# Designing an antibody Fv against a bacterial Ig-like domain-containing protein

Target, a bacterial Ig-like domain-containing protein: KVTAKETDPSGNESSSGTGNVIDTTAPDAPKVKDTESGSKKITGEGSEPGNDITVTFPSGKTSQGKVGQDGQWEVDVPAGEELKPGDKVTAKETDPSGNESSSGTGNVIDTTAPDAPKVKDT

Starting binder, with its heavy chain (HC) and light chain (LC) each numbered sequentially: VH: QVQLVESGAEVKKPGSSVKVSCKASGGSLNDRTLSWVRQAPGQGPEWMGGIYPRYGITKYAPKFQGRVTITADDFAGTVYMELSSLRSEDTAMYYCAKKQRGHGYRALDVWGKGTTVTVSS VL: QSVLTQPPSVSAAPGQKVTISCSGSSSITADDDFSWYQQLPGTAPKLLIYDNNKRPSGIPDRFSGSKSGTSATLGITGLQTGDEADYYCGTKEEGLFLGVVFGGGTKLTVL

Here is the predicted structure of the unmutated complex.
């Protein structure tokens, strides 16, 4: 059984519960703040300071960043990339050992629309 | 497999300091965050501060800023919390707790059993 | 500072369902993820729910969580006398890396 090596100290399958099985070998997925259309930066929160952040844009281009000591990261939108409302950007977090998280997703929004959901700056 | 064990219970006089240790077994604390949480009798838990030993990052709740110091000894696998200028209100159970990867950002999923600090004259 | 408000107590008979609410103050945002903890008498808190609605391995599916805006709800079905405990919600403290805020707690009595 390939998942039998869950040595997670918080909870394991030996308890016979039906809880979620988690992969503890990779960081948690980064959070990507929703971004205004036309923005030149993508920002978000990472799970572990010092990890690498790779953001993938709708064109397939990528930008690289790092999780800062305050848990925040920021990358530039690549030249020629034009973010439109409804677009999505994704990010992955990779630790120094090369373990890569699942994707976090952020939406491109139009802040001139009333009552649009917003991600607070931190 | 990581288990957290706090140092033994302490009785302290008002105005003094206490230093509690938290030792990890079955794993390292170096590349993980660890928090100190206290719980006064009859009350809910209260986050005091946390440390990320690999990067030397330490953060404190504003209520404790200036009275609490959290440090780590990565070689010994031990984190310390020192609380100064003790008052009777500091009488509480003190826990160390940490996040596990895969449980999001601030869900504390591994807890020590706690240690009592009693402040009395 | 962020505040999470819970009812001080709830009760229900064995086999029944109960819900426990957790209401966030204005500093809690809709993007914040909630966790829930069970504290049996004389023990440390134990994580029941993370990321609003996920259970760690070993937690039975009769414990469930949900989120609506800045509020969270813990549901417990098939109540057992062993579920008598204090229950706390938790979330990140906005603007404070590593920071956690907990609710004041709800005592569940199984009658």

Every structure and binding effect described here is computed, not measured.

## CDR-H2 near target Pro49

Problem: What would you expect from HC I57V?

Solution: Expect stronger binding, probably. HC Ile57 in CDR-H2 rests against target Pro49 and Gln69, and valine, one carbon smaller, keeps both contacts. The binder shifts on the target, so the shorter side chain may allow a better fit, though the contacts alone do not explain the gain. This mutant becomes the working design, on which further mutations are made.

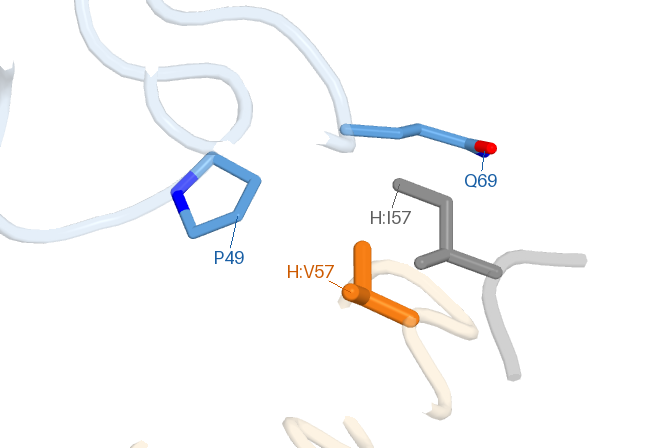
HC I57V beside target Pro49 and Gln69, with the old side chain gray, the new one orange and target residues blue. Dashes in these pictures mark polar contacts in a single prediction; the text goes by what most predictions agree on, which may be fewer bonds.

## CDR-H3 along the target's Asp28 loop

Problem: Should you prioritize HC G104K when choosing which binders to make?

Solution: No, predicted binding falls sharply. HC Gly104 only grazes target Asp28, yet with lysine there the binder cannot be placed reliably. The loop may need glycine's small size or its unusual backbone freedom. The working design keeps glycine.

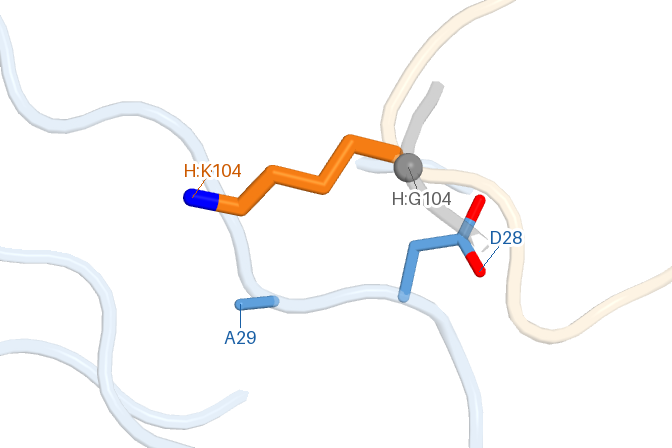
HC G104K with target Asp28 and Ala29.

Problem: Is HC R101K + G104N bad news for binding?

Solution: Yes, modelled binding suffers badly, and the pair is dropped. HC Arg101 hydrogen-bonds to the backbone of target Thr25, lies along Thr25, Ala26 and Pro27, and forms salt bridges with Glu48 and Asp95. The mutant has no dependable binding geometry. Lysine keeps the charge but lacks arginine's broad, multiply bonding tip, while asparagine adds bulk at HC 104. Either could be responsible.

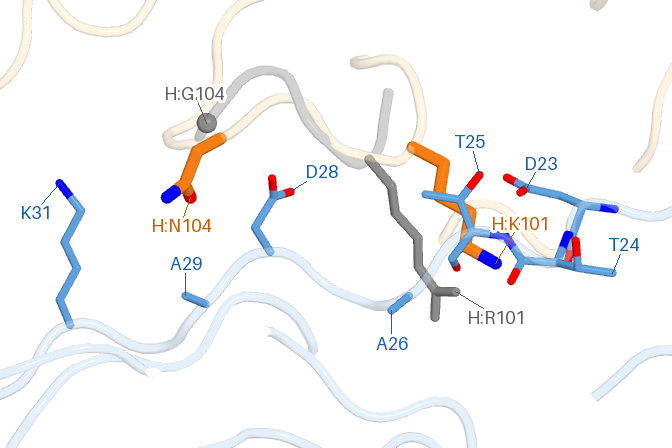
HC R101K + G104N overlaid on the earlier pose, near target Thr25, Ala26, Asp28 and Ala29.

Problem: What would you expect from HC G102D + LC E94K?

Solution: Expect much weaker binding. The backbone of HC Gly102 hydrogen-bonds to target Asp28, whereas LC Glu94 in CDR-L3 has no lasting target contact. No convincing complex emerges for the mutant. Repulsion between the new aspartate and target Asp28 is plausible, but the LC charge reversal could also matter. Neither mutation is kept.

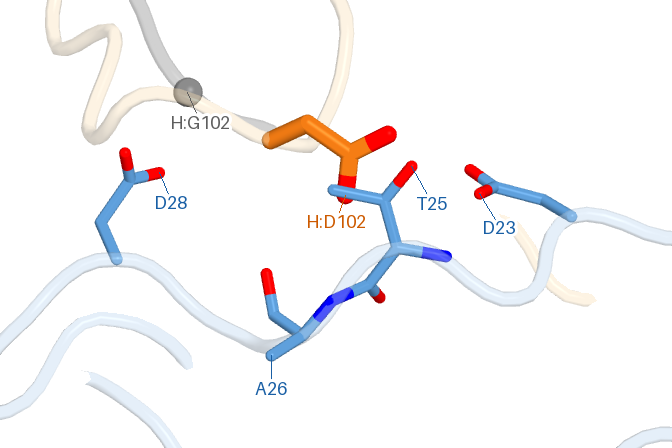
HC G102D overlaid on the earlier pose, with target Asp23, Thr25, Ala26 and Asp28.

## The aromatic contacts of CDR-H2 and CDR-H3

Problem: Does HC Y55L + G102K deserve priority?

Solution: No, computed binding drops steeply, so the working design stands. HC Tyr55 covers target Pro49 and Gly50, while leucine reaches only Pro49. HC Lys102 retains the backbone hydrogen bond to target Asp28, and the binder moves. These modest contact changes do not explain so large a loss, although the long, charged lysine may be hard to accommodate.

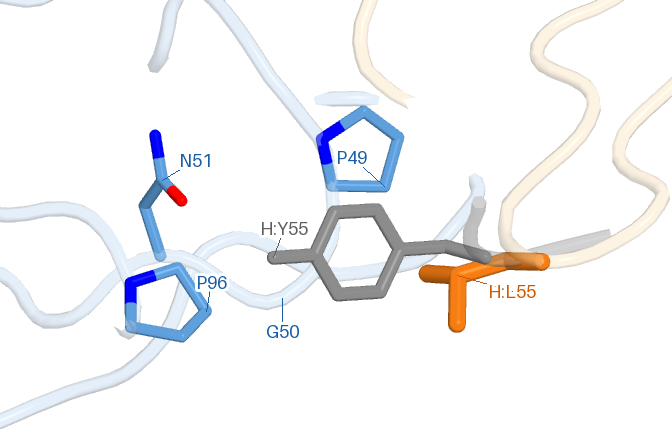
HC Y55L with target Pro49, Gly50, Asn51 and Pro96.

Problem: Does HC G26I + Y105H hurt binding?

Solution: Yes, predicted binding is far weaker, and both mutations are discarded. HC Tyr105 nestles against target Asp28, Lys31, Glu45, Gly46 and Ser47, and hydrogen-bonds to the backbones of Ala29, Glu45 and Ser47. The mutant's position on the target is uncertain, perhaps because the shorter histidine cannot span this site. HC Gly26 in CDR-H1 makes no stable contact, but replacing it could disturb its own loop.

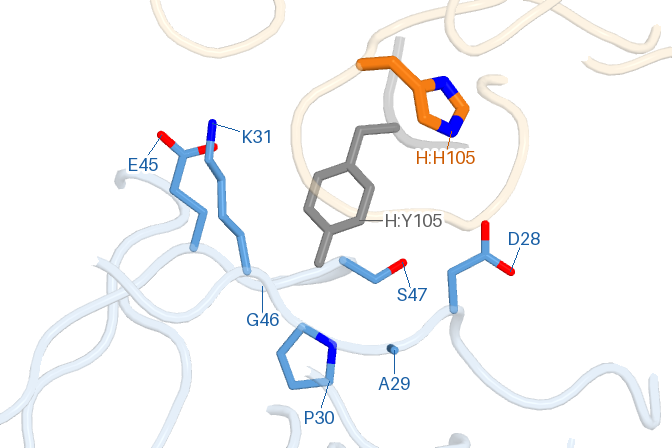
HC Y105H among target Asp28, Ala29, Lys31, Glu45 and Ser47.

Problem: What would you expect from HC Y55V + Y105F?

Solution: Expect binding to strengthen. HC Phe105 gives up tyrosine's hydrogen bonds but keeps its packing partners and adds target Pro30. HC Val55 holds target Pro49 and loses Gly50. As the binder resettles, HC Arg54 gains hydrogen bonds to target Asn51 and the Pro49 backbone. The hydroxyl at HC 105 therefore looks dispensable, though neither mutation can be credited alone. Both enter the working design.

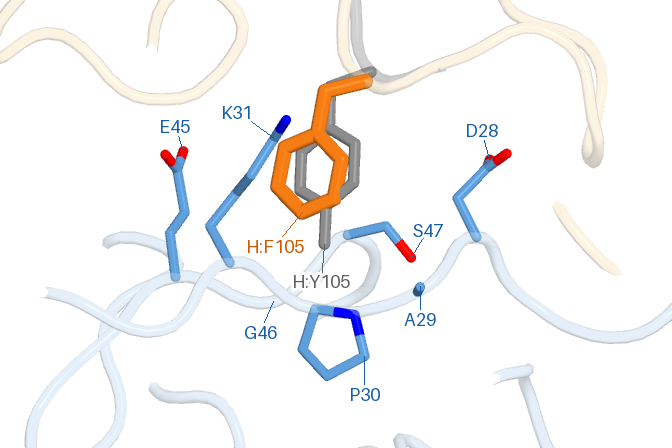
HC Y105F among target Asp28, Pro30, Lys31, Glu45 and Ser47.

Problem: Should HC Y52F + R106Y be high on your list?

Solution: Yes, modelled binding rises, and both mutations carry forward. HC Phe52 loses tyrosine's hydrogen bond to target Glu48 but still leans on Glu48 and Pro49. At HC 106, arginine's salt bridge to target Glu45 gives way to a hydrogen bond and packing from tyrosine. The binder shifts, bringing HC Asp31 near the similarly charged target Asp95. A better overall fit may outweigh these electrostatic costs, but each mutation's share is unknown.

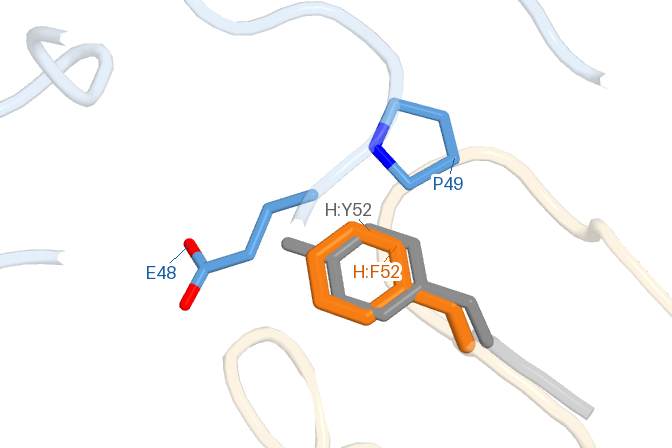
HC Y52F beside target Glu48 and Pro49.

## CDR-H3 and its neighboring loops

Problem: Is HC R101G + LC D33K bad news for binding?

Solution: Yes, computed binding suffers greatly, and the mutant is set aside. Glycine at HC 101 loses the salt bridges to target Glu48 and Asp95 and the contacts along Thr25 to Pro27, making only a backbone-to-backbone hydrogen bond with Thr24. In CDR-L1, LC Asp33 pairs with target Lys31, whereas lysine finds no steady partner. In the altered pose, HC Phe105 also loses target Lys31. HC Arg32 picks up target Thr25 and Glu48, apparently too little to offset the loss of charge pairs on both chains.

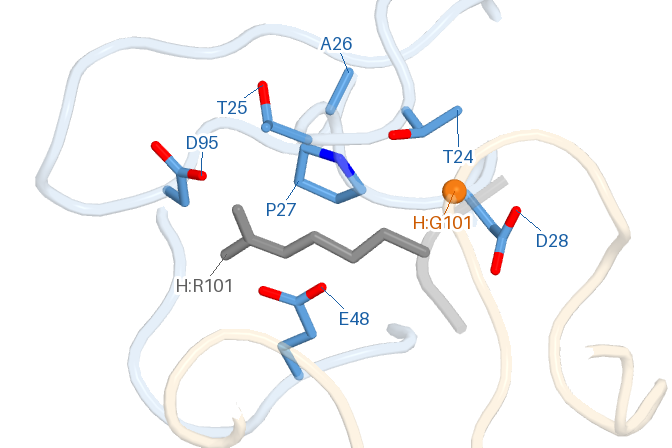
HC R101G with target Thr24, Thr25, Pro27, Glu48 and Asp95.

Problem: What would you expect from HC G104N alone?

Solution: Expect far weaker binding. In the working design, the backbone of HC Gly104 hydrogen-bonds to target Asp28. With asparagine, the binder moves and that contact becomes marginal. Since lysine and asparagine each do poorly as single mutations, this position probably has little tolerance for a side chain. Glycine stays.

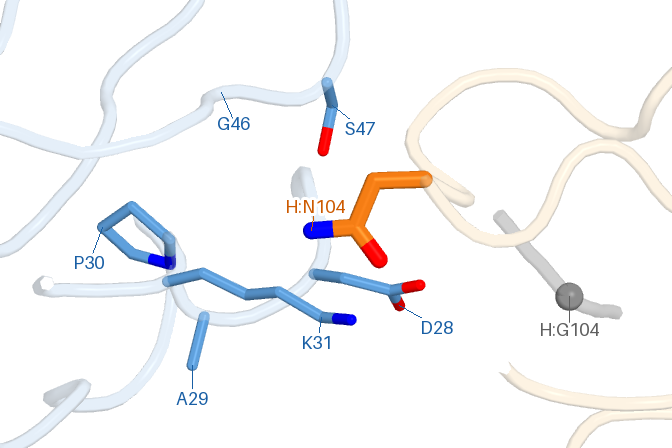
HC G104N near target Asp28, Ala29 and Ser47, with the old binder overlaid on the new pose.

Problem: Should you prioritize HC G102N + H103V?

Solution: There is no particular reason to, as predicted binding is about unchanged. HC Asn102 keeps the backbone bond to target Asp28 and adds a hydrogen bond to the Ala26 backbone. HC His103 only brushes target Asp28, while valine bonds to it through its own backbone. The binder shifts, and HC Asp31 is no longer close to target Glu48. These seemingly helpful changes bring no clear gain, and the pair is not adopted.

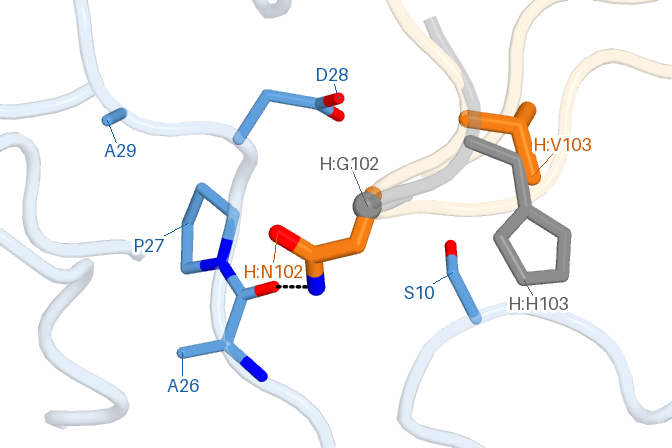
HC G102N + H103V near target Ala26, Pro27 and Asp28, with the old binder overlaid on the new pose.

Problem: Does HC F105R + LC A30D harm binding?

Solution: No, the prediction is roughly neutral. Of phenylalanine's broad packing, HC Arg105 retains only target Lys31 and Ser47. It gains a salt bridge to target Glu45 but sits near Lys31's positive charge. As the pose adjusts, LC Phe97 reaches target Ser47, while LC 30 in CDR-L1 has no steady contact before or after. Gains and losses may cancel, and the working design is unchanged.

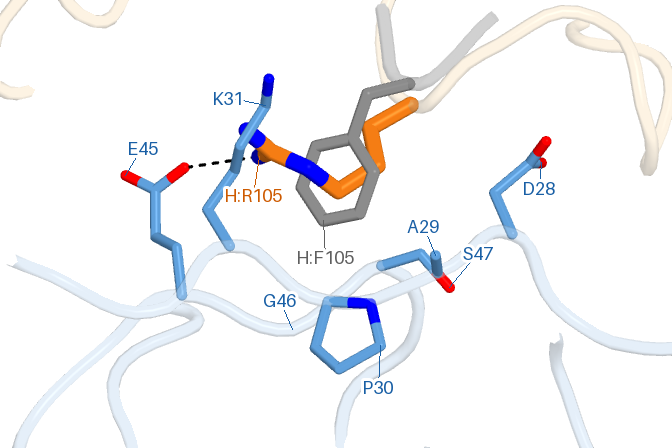
HC F105R near target Lys31, Glu45 and Ser47, with the old binder overlaid on the new pose.

Problem: What would you expect from HC G102N alone?

Solution: Expect roughly unchanged binding. Asparagine preserves glycine's backbone bond to target Asp28 and adds hydrogen bonds to the backbones of Asp23 and Ala26. HC Asp31 no longer crowds target Glu48, but HC Gly104 loses its bond to target Asp28. The exchange appears even, and the working design stays as it is.

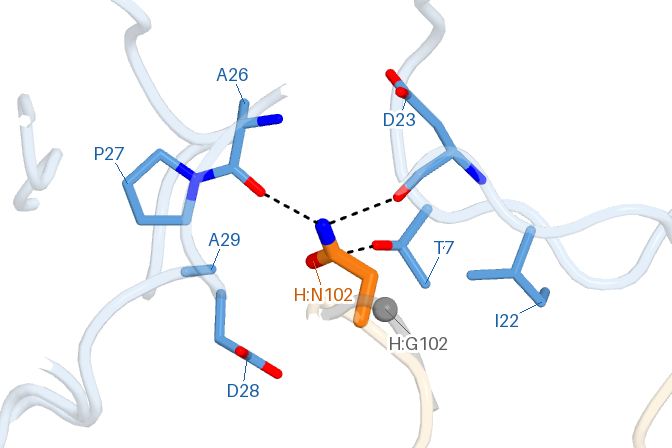
HC G102N near target Asp23, Ala26 and Asp28, with the old binder overlaid on the new pose.

Problem: Is HC L29F + G102N worth prioritizing?

Solution: Yes, predicted binding rises, and both mutations are kept. HC Asn102 again bonds to target Asp28 and the Ala26 backbone, and HC Gly104 again loses its Asp28 bond. Because G102N alone is neutral, the gain points to L29F, at least alongside asparagine. Neither leucine nor phenylalanine at this CDR-H1 position steadily touches the target, so the effect may be indirect, perhaps through support of the loop.

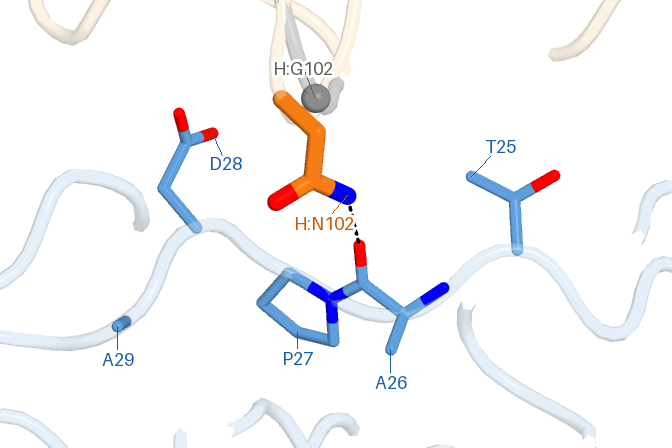
HC G102N near target Thr25, Ala26 and Asp28, with the old binder overlaid on the new pose.

## The whole interface

The best design carries HC L29F + Y52F + Y55V + I57V + G102N + Y105F + R106Y and the original LC. It is predicted to bind far better than the starting binder, with a confidently modelled interface.

Final sequence: VH: QVQLVESGAEVKKPGSSVKVSCKASGGSFNDRTLSWVRQAPGQGPEWMGGIFPRVGVTKYAPKFQGRVTITADDFAGTVYMELSSLRSEDTAMYYCAKKQRNHGFYALDVWGKGTTVTVSS VL: QSVLTQPPSVSAAPGQKVTISCSGSSSITADDDFSWYQQLPGTAPKLLIYDNNKRPSGIPDRFSGSKSGTSATLGITGLQTGDEADYYCGTKEEGLFLGVVFGGGTKLTVL

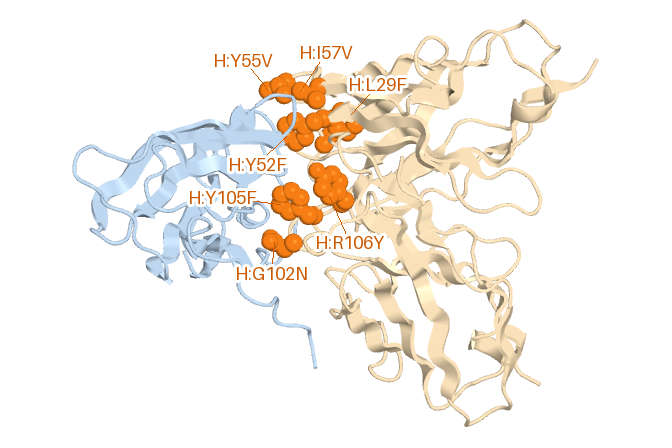
The final complex, with the target pale blue, the binder pale orange and side chains that differ from the start as orange spheres.

The predictions favor a binder that complements this largely acidic site. HC Arg101 bridges target Glu48 and Asp95 while following the Thr25 to Pro27 loop. HC Arg32, HC Lys99 and LC Lys92 pair with target Asp23, Asp28 and Glu45 respectively, and LC Asp33 meets the positive target Lys31.

Around target Pro49, they favor nonpolar packing from HC Phe52, Val55 and Val57 and LC Phe97, with hydrogen bonds from HC Arg54. Phenylalanine suits HC 105, although arginine does about as well in a paired mutant. HC 102 accepts glycine or asparagine, and phenylalanine at HC 29 appears to help without direct contact.

The predictions argue most directly against replacing HC Gly104. On the weaker evidence of paired mutations, they also disfavor losing HC Arg101, reversing the charge of LC Asp33, placing either charge at HC 102, or using histidine at HC 105. Extra hydrogen bonds alone do not reliably improve predicted binding, so favor close packing and matched charges while leaving CDR-H3 room to follow the target's Asp28 loop.